Fitting a minibinder to bacterial S-adenosylmethionine decarboxylase

This site poses a problem of mixed chemistry. Its beta strands display aromatic and aliphatic side chains, which favor burial, alongside acidic ones, which need water or a polar partner. A binder has to cover the first kind without stranding the second.

The target is a bacterial S-adenosylmethionine decarboxylase: MNTTPLTDIAPDIFRKRLLLEGYFSVEVSAETLLKYFSHITTELGLRTYGDPIVHETRGAGKNVNEGFDGFVPLIDSGIYISVWVNPKFLSTIIYTCGEFDSETAVNAVKDFFQISEFQAAIF

The starting design is a minibinder of 73 residues: RIETEYRRTEEDGARLSLFIYRNGDRYRGYPIVLANTPDGIRVGLRTVRATSDEEVLRAARALFDQVKRAVNR

The predicted pose of the binder on its target:
Amino acid sequence: MNTTPLTDIAPDIFRKRLLLEGYFSVEVSAETLLKYFSHITTELGLRTYGDPIVHETRGAGKNVNEGFDGFVPLIDSGIYISVWVNPKFLSTIIYTCGEFDSETAVNAVKDFFQISEFQAAIF
Amino acid sequence: RIETEYRRTEEDGARLSLFIYRNGDRYRGYPIVLANTPDGIRVGLRTVRATSDEEVLRAARALFDQVKRAVNR
């Protein structure tokens, strides 16, 4: 697992961020992303602040940018995902003010989207 | 009931996705900035507590500009 080292300038404030990106092999729709948010928050024991938002994107005239933007708010944090449907690539960030198991999170994302090639960083 | 809004802006090879949750006069904004670099995709994210649209948009613009400067230096 790749990590990006950061200097912790506020060690008394807990926050944890996991970025994972990679190539997926499942079919992705807006409903897929809603199920992702439900799945990952359940797997990590995270409570949400409100309903997720998923929005289809047109890529501003570039097919490589077509896909989805999705977000689910946690209490003071959130989980974001961006999907590029044509290259079948995604980038997701799990940002929390609470602890979560990093390897559980990576495996849950990889298994949900059947990711074959990926990078992950914790910071 | 919480009111929601989504906004998206693309400038200089970067994208701001802004998610706004309004609960009366209590707003929470979640600007997320994605920028492509030769080394991969850079991500900026911030949680904004606010009481107005102006406050949320100002914070979102600030993050957007900060990330753009970092990747275009």
């Amino acid at each position: 697992m790749n990590t990006t080292p950061l200097t912790d300038i506020a060690p008394d404030i807990f926050r944890k961020r996991l970025l994972l990106e990679g190539y997926f092999s499942v079919e992705v729709s807006a409903e897929t992303l809603l199920k992702y948010f439900s799945h990952i928050t359940t797997e990590l024991g995270l409570r949400t602040y409100g309903d997720p938002i998923v929005h289809e994107t047109r890529g501003a005239g570039k097919n490589v940018n077509e896909g989805f933007d999705g977000f689910v708010p946690l209490i003071d944090s959130g989980i974001y995902i961006s999907v590029w449907v044509n290259p079948k690539f995604l980038s997701t960030i799990i940002y929390t003010c609470g602890e979560f198991d990093s390897e559980t999170a990576v495996n849950a994302v990889k298994d949900f989207f059947q990711i074959s090639e990926f990078q992950a960083a914790i910071f | 009931r919480i009111e929601t809004e989504y906004r998206r802006t693309e400038e200089d090879g970067a994208r701001l996705s802004l998610f706004i949750y309004r609960n009366g006069d209590r707003y929470r904004g979640y600007p997320i900035v994605l920028a492509n670099t030769p080394d991969g995709i850079r991500v900026g994210l911030r949680t904004v507590r606010a009481t107005s649209d102006e406050e949320v948009l100002r914070a979102a613009r600030a993050l957007f500009d900060q990330v753009k400067r970092a990747v275009n230096r």

The binder meets the target with four strands. Its F19, Y21, Y30 and I32 gather around target F71, while its Y6, R15 and S17 engage target D69, and its R28, T47 and R49 engage target D76. Each variant is made from, and compared with, the best design so far, called the working design. All structures and changes in binding here come from computation, not measurement.

Variant 1. Introduced into the binder, L34->R gives a lower predicted affinity. On strand 3, L34 rests against target Y80 and W84, whereas the arginine keeps only W84. Elsewhere, binder R28 and T47 lose polar bonds to target D76, and binder V43 leaves target L19. A nonpolar contact seems to have been traded for a charge that finds no partner in this model. The starting design remains the working design.

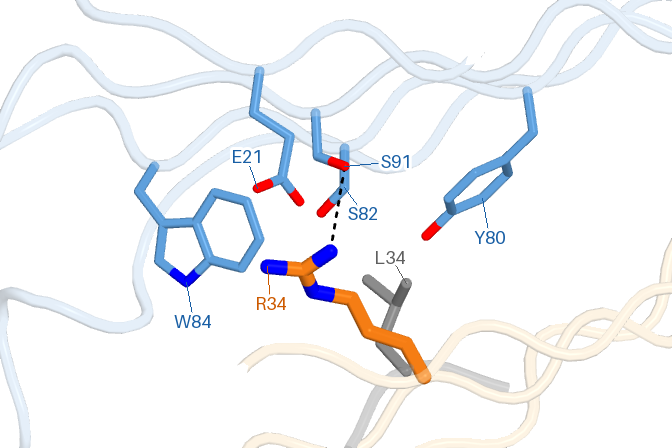
L34->R, with the old side chain in gray, the new one in orange, and target E21, Y80, S82, W84 and S91 in blue. Each close-up shows one of several predicted models, with close polar atoms joined by dashes; a bond that most other predictions lack is treated as absent in the text.

Variant 2. The way I see it, L45->V is a gain for predicted binding. The leucine on strand 4 contacts target Y95, and the valine adds target R17 and I93, although binder R28 and T47 each give up an interaction with target D76. Valine is shorter, but its beta branching suits a strand and may let the surfaces settle together. V45 enters the working design.

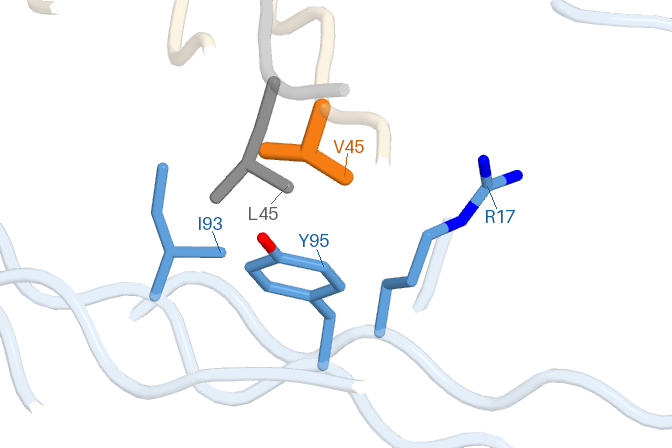
L45->V beside target R17, I93 and Y95.

Variant 3. I'd call L34->F a setback for modelled binding. In the working design, L34 only grazes target Y80 and I93. The phenylalanine lies against target Y80 and S91, and binder T47 regains its packing with target D76. These contacts do not explain the loss, a reminder that touching more of the target need not mean fitting it better. L34 stays.

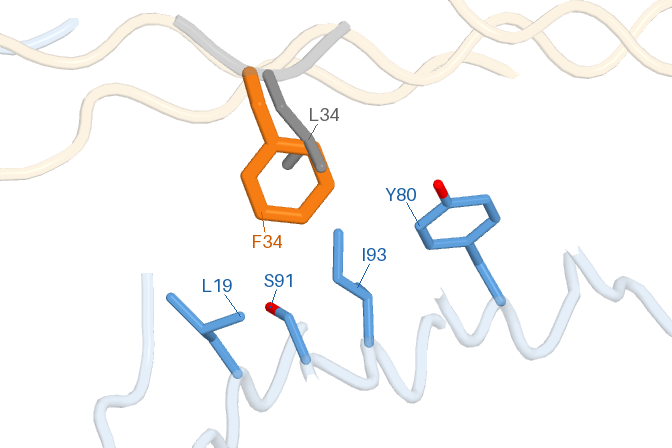
L34->F among target L19, Y80, S91 and I93.

Variant 4. The computed effect of Y30->R on binding is strongly detrimental. Y30, on strand 3, lays its ring against target F71 and P73. The variant cannot be placed reliably on the target, so there are no new contacts to read. A flexible, charged side chain is probably a poor replacement for a ring on this nonpolar patch, and Y30 is kept.

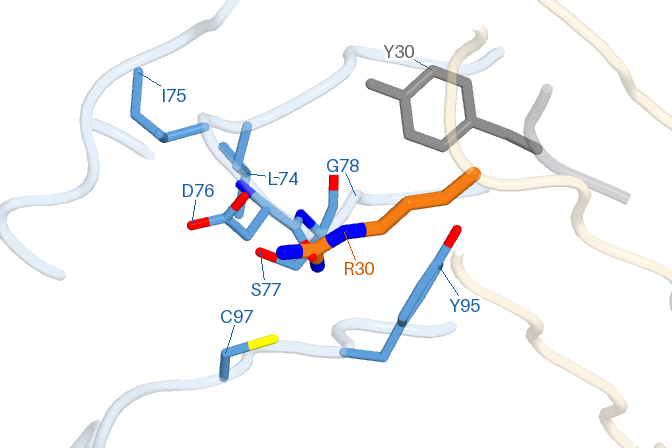
Y30->R, laid onto the earlier design's pose, near target L74, I75, D76, S77 and Y95.

Variant 5. Upon Y30->K + I32->W, the complex is predicted to form far less readily. Both original residues touch target F71 from strand 3, with Y30 also meeting target P73 and I32 meeting target Y80. No dependable arrangement emerges for the variant. Lysine may share arginine's difficulty at position 30, and tryptophan may be too bulky, but their effects cannot be separated. Neither is carried forward.

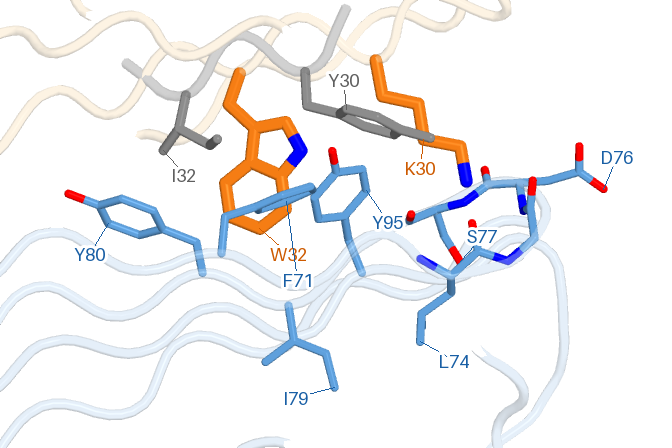
Y30->K + I32->W, laid onto the earlier design's pose, near target F71, D76, Y80 and Y95.

Variant 6. With F19->M, the modelled complex seems much more loosely bound. From strand 2, F19 spreads across target I53, D69, G70, F71 and Y80, and with methionine the binder's position becomes uncertain. Methionine is also hydrophobic, which suggests that the flat, rigid shape of the ring matters here. The working design keeps F19.

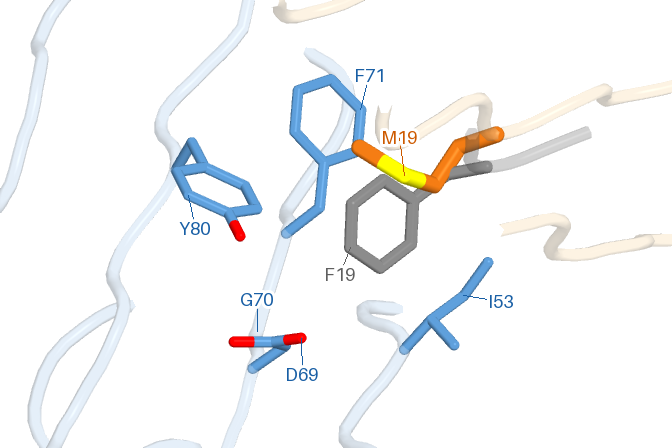
F19->M with target I53, D69, G70, F71 and Y80.

Variant 7. Introduced together, E5->W + Y21->F give a predicted affinity that is severely compromised. E5, on strand 1, merely brushes target I53. Y21, on strand 2, contacts target G50, I53, F71 and P73 and hydrogen-bonds to the backbone of target D51. The variant has no trustworthy placement. Phenylalanine lacks the hydroxyl for that bond, but the large tryptophan could also be responsible. Both are dropped.

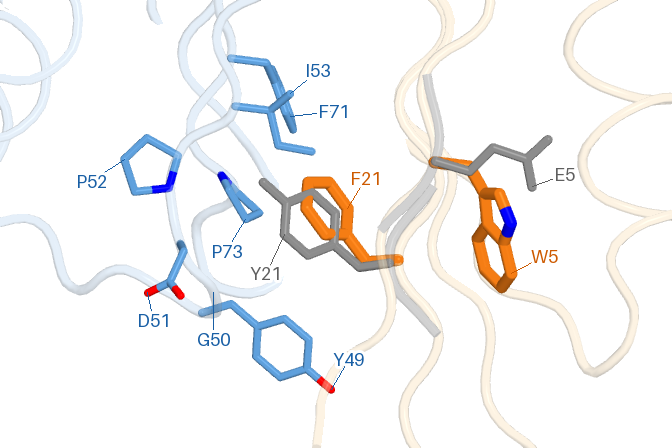
E5->W + Y21->F near target G50, D51, I53, F71 and P73.

Variant 8. As I read the prediction, Y6->T is a large loss for binding. Y6 extends from strand 1 to target H55 and D69, making a hydrogen bond with the latter. The model cannot settle where the threonine variant sits. Threonine retains a hydroxyl but holds it close to the backbone, so it probably lacks both the reach and the packing surface. Y6 stays.

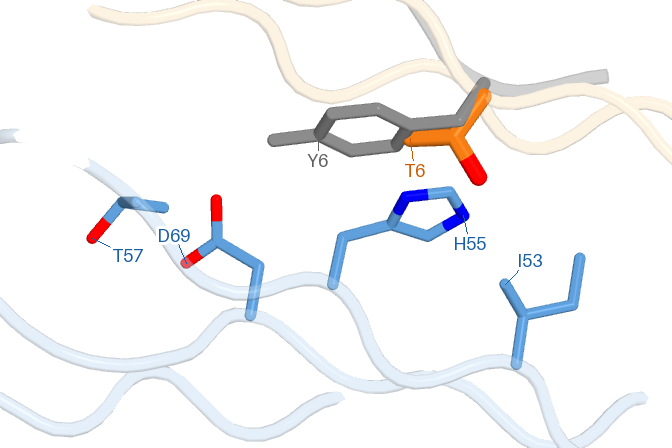
Y6->T beside target I53, H55, T57 and D69.

Variant 9. I'd call Y21->R a heavy loser for predicted binding. It removes the ring that lies against target I53, F71 and P73, along with the hydroxyl bonded to the target's D51 backbone, and no reliable complex results. Arginine can donate hydrogen bonds too, so that ability alone appears insufficient at this largely nonpolar spot. Y21 is retained.

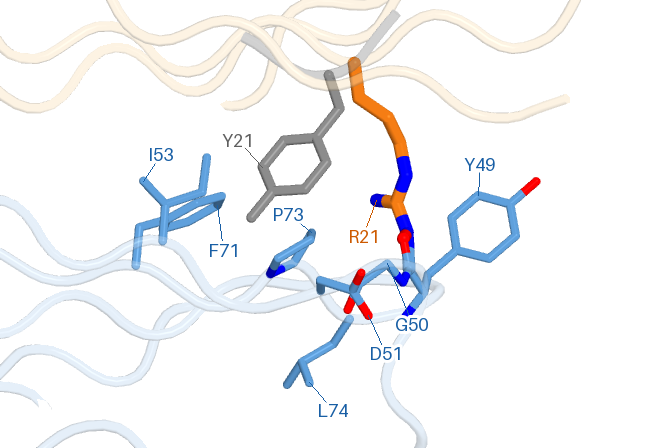
Y21->R among target Y49, D51, I53, F71 and P73.

Variant 10. The predicted effect of L34->R + A70->E on binding is favorable. Where L34 only skims target Y80 and I93, R34 forms a salt bridge with target E21 and leans on target W84. On the binder's helix, A70 has no lasting contact, while E70 reaches target L6. Binder V45 also gains target F123, and binder T47 packs against target D76.

Unlike in variant 1, the arginine has an acidic partner, which may help explain the reversal. However, both V45 and E70 are new since that attempt, so the credit cannot go to one substitution. R34 and E70 join the working design.

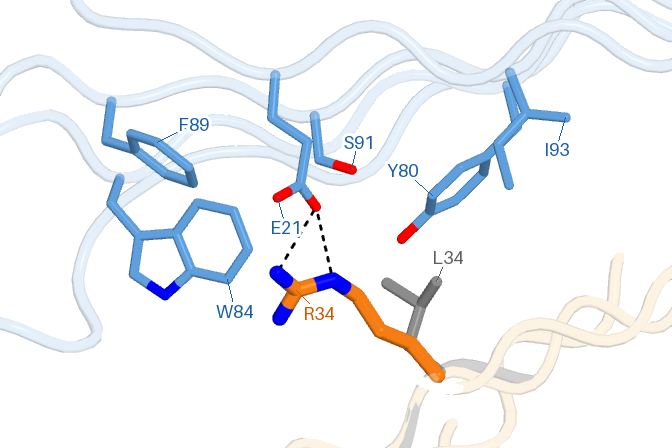
L34->R with target E21, Y80, W84, F89, S91 and I93.

Variant 11. Upon I32->L, the complex is expected to form about as readily as before. On strand 3, the leucine keeps target Y80 but lets go of target F71. Other contacts shift both ways: binder R28 recovers its salt bridge with target D76, for example, while binder R15 loses hydrogen bonds to target Y80 and S82. The gains and losses plausibly cancel, and the working design is unchanged.

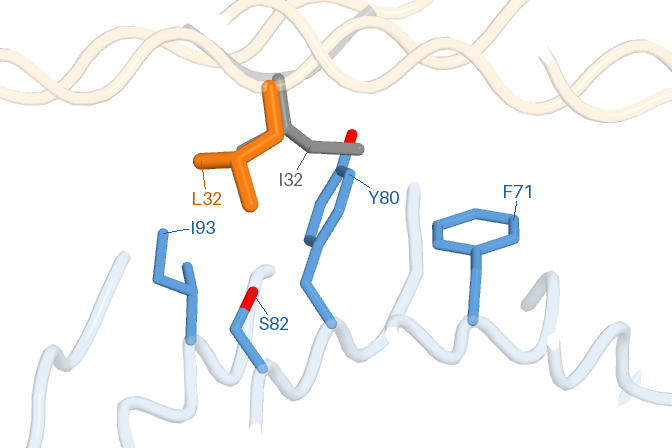
I32->L beside target F71, Y80, S82 and I93.

Variant 12. With R42->K, the modelled complex seems about as tightly bound. R42, on strand 4, hardly reaches the target's T4. The lysine hydrogen-bonds to the backbone of target T4 and P5 and rests on target T4 and L6. These residues lie near the target's amino terminus, and because chain ends are often mobile, contacts there may be worth little. R42 stays.

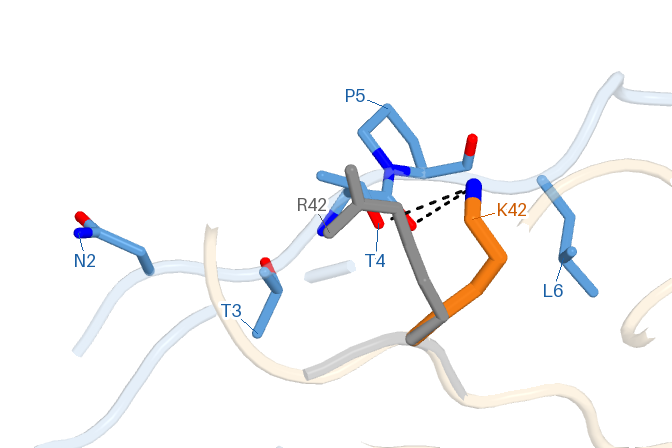
R42->K alongside target N2, T3, T4, P5 and L6.

Variant 13. Introduced into the binder, I41->V improves the predicted affinity. I41, on strand 4, makes only glancing contact with target T3, L19 and E21, and the valine is similarly light on the latter two. Farther away, binder R28 regains its salt bridge with target D76. The smaller side chain may let the sheet seat differently, though the local contacts offer no clear explanation. V41 is carried forward.

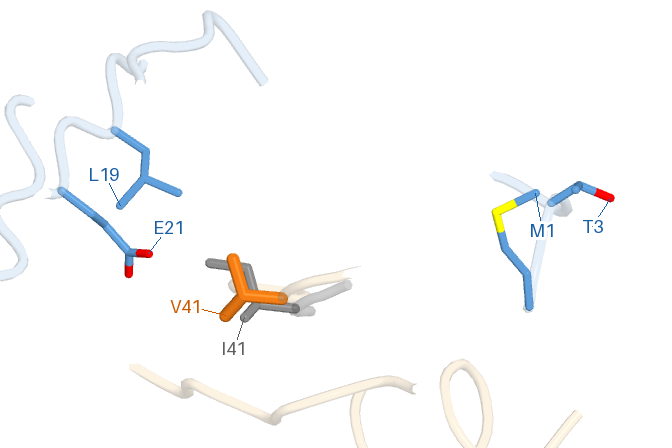
I41->V near target M1, T3, L19 and E21.

Variant 14. The way I see it, F19->W + V45->F is a major loss for computed binding. W19 touches the same target residues as F19. F45 keeps target Y95 but loses the valine's contacts with target R17, I93 and F123. At target D69, binder S17 loses a hydrogen bond while binder R15 gains a salt bridge. Extra bulk at either substituted position could hold the surfaces apart, and neither substitution is adopted.

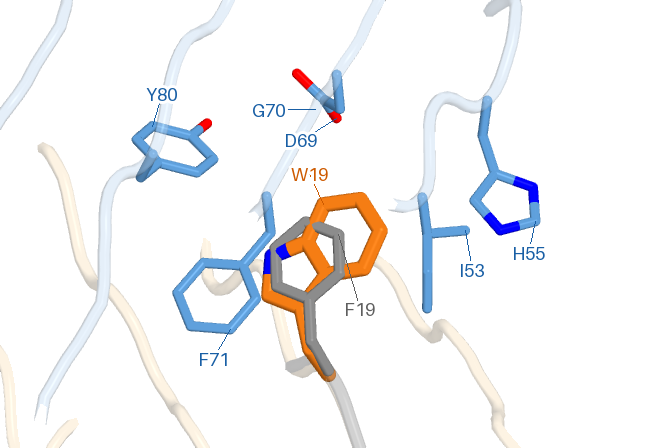
F19->W with target I53, H55, D69, G70, F71 and Y80.

Variant 15. I'd call A14->L + I32->L a winner for predicted binding. Position 14, on strand 2, has no sustained target contact with either side chain. L32 exchanges target F71 for I93 while keeping target Y80, which binder Y30 and V45 now touch as well. Binder R15 gains a salt bridge with target D69, although it and binder S17 lose hydrogen bonds.

I32->L alone is neutral in variant 11, so L14 may help indirectly, perhaps by supporting the binder's fold. That earlier comparison lacks V41, however, and the cause remains open. Both leucines enter the working design.

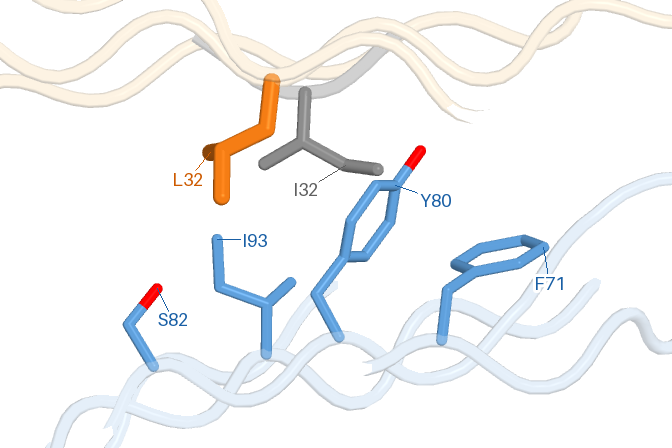
I32->L among target F71, Y80, S82 and I93.

Variant 16. The modelled effect of V45->F on binding is sharply detrimental. V45 nestles among target Y80, I93, Y95 and F123. Phenylalanine retains only Y95 of these and reaches target F71 instead, while binder Y30 loses target Y80 and binder V43 loses target F123. Together with the gain on replacing leucine, this suggests a space suited to a compact side chain. V45 stays.

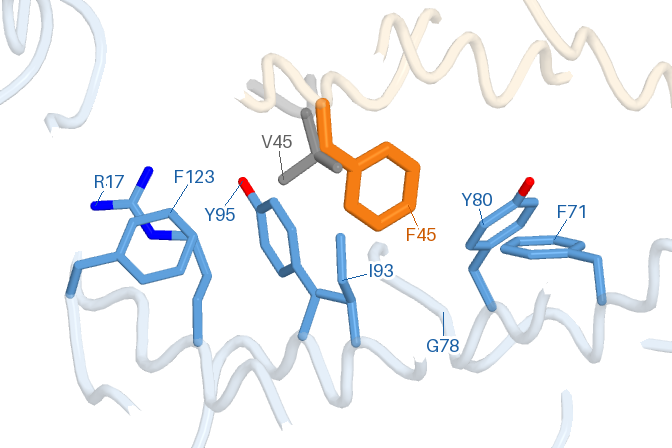
V45->F with target F71, Y80, I93, Y95 and F123.

Variant 17. Upon Y30->F + R34->I, the complex is predicted to form much less readily. F30 preserves the ring contacts with target F71 and P73 and exchanges target Y80 for S77. I34 makes no stable contact, giving up the salt bridge to target E21, the packing against target W84 and a hydrogen bond to target S91. Position 34 looks the likelier cause, but neither substitution is tested alone. Both are set aside.

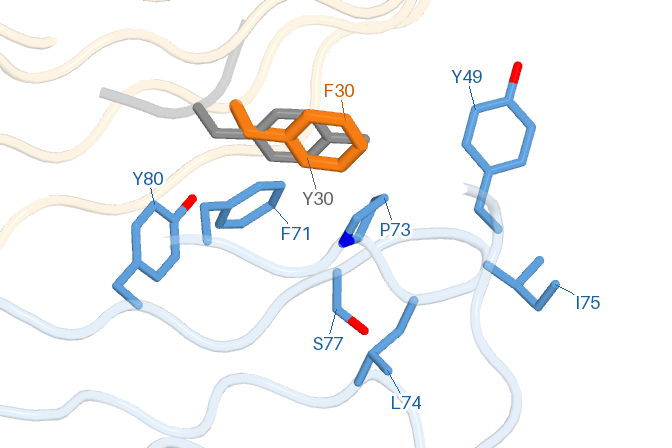
Y30->F beside target F71, P73, S77 and Y80.

Variant 18. With R15->Y, the computed complex seems far more loosely bound. R15, on strand 2, pairs its charge with target D69, whereas the tyrosine only brushes target S82. Binder R34 also loses target W84, and new binder contacts around target L6 do not compensate. The likely cost is the removal of a positive partner from an aspartate within the interface. R15 is kept.

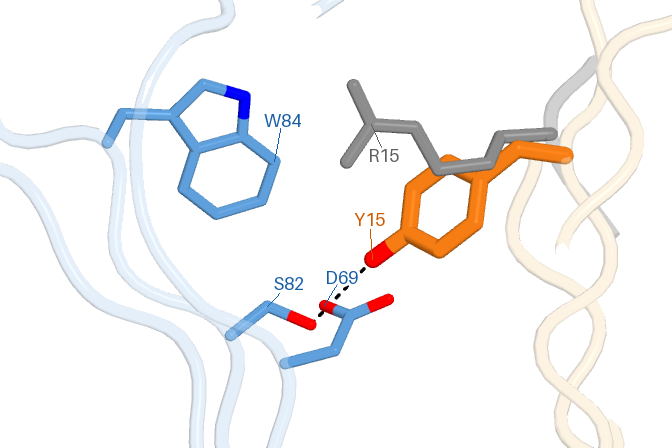
R15->Y near target D69, S82 and W84.

Variant 19. Introduced into the binder's first strand, T4->M gives a greatly reduced predicted affinity. The threonine contacts target I53, and methionine keeps that contact while adding target D51. Binder F19 loses target D69 and binder Y30 loses target Y80, but other contacts appear, including a hydrogen bond from binder R15 to target S82. These mixed shifts do not explain so large a loss. The threonine stays.

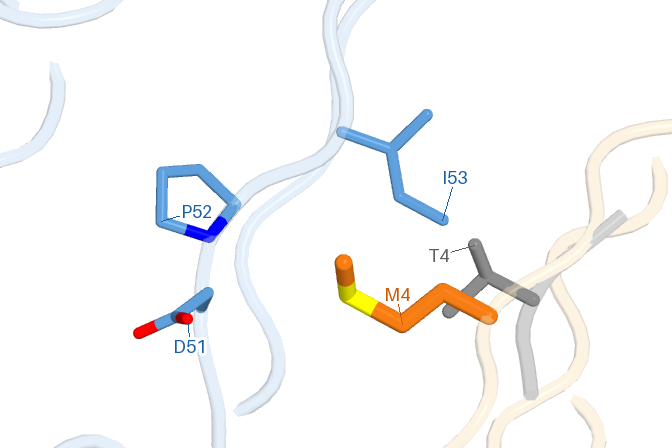
Binder T4->M beside target D51, P52 and I53.

The best design overall is variant 15, which carries A14->L + I32->L + L34->R + I41->V + L45->V + A70->E. It is predicted to bind far better than the starting design, and its interface is modelled with confidence.

Its sequence is: RIETEYRRTEEDGLRLSLFIYRNGDRYRGYPLVRANTPDGVRVGVRTVRATSDEEVLRAARALFDQVKREVNR

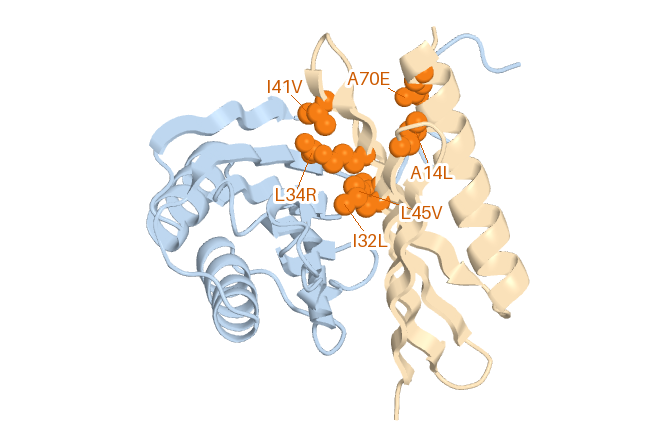
The whole final complex, with the target in pale blue, the binder in pale orange and the side chains that differ from the start as orange spheres.

For this target, the predictions favor an aromatic center flanked by partners for the acidic residues. Binder F19, Y21 and Y30 cover the patch formed by target I53, F71, P73 and Y80, with Y21 also bonding to the target's D51 backbone. Binder Y6 supplies a ring against target H55 and a hydroxyl that reaches target D69. Among the binder's arginines, R8 and R15 pair with target D69, R28 and R49 with target D76, and R34 with target E21. Only positions 15 and 34 of this group are varied, and R34 is favored in a design that also carries V45 and E70.

Beside the aromatic center, the predictions favor modest aliphatic side chains: valine at binder position 45 against target I93, Y95 and F123, valine at binder position 41, and leucine or isoleucine at binder position 32 against target Y80. Threonine is preferred to methionine at binder position 4.

In the binder, the predictions argue against replacing the interface rings with charged, short or flexible side chains, putting phenylalanine at position 34 or 45, and giving up the salt bridges made by R15 and R34. Additional contacts alone are a poor guide, since several variants gain them with no predicted benefit.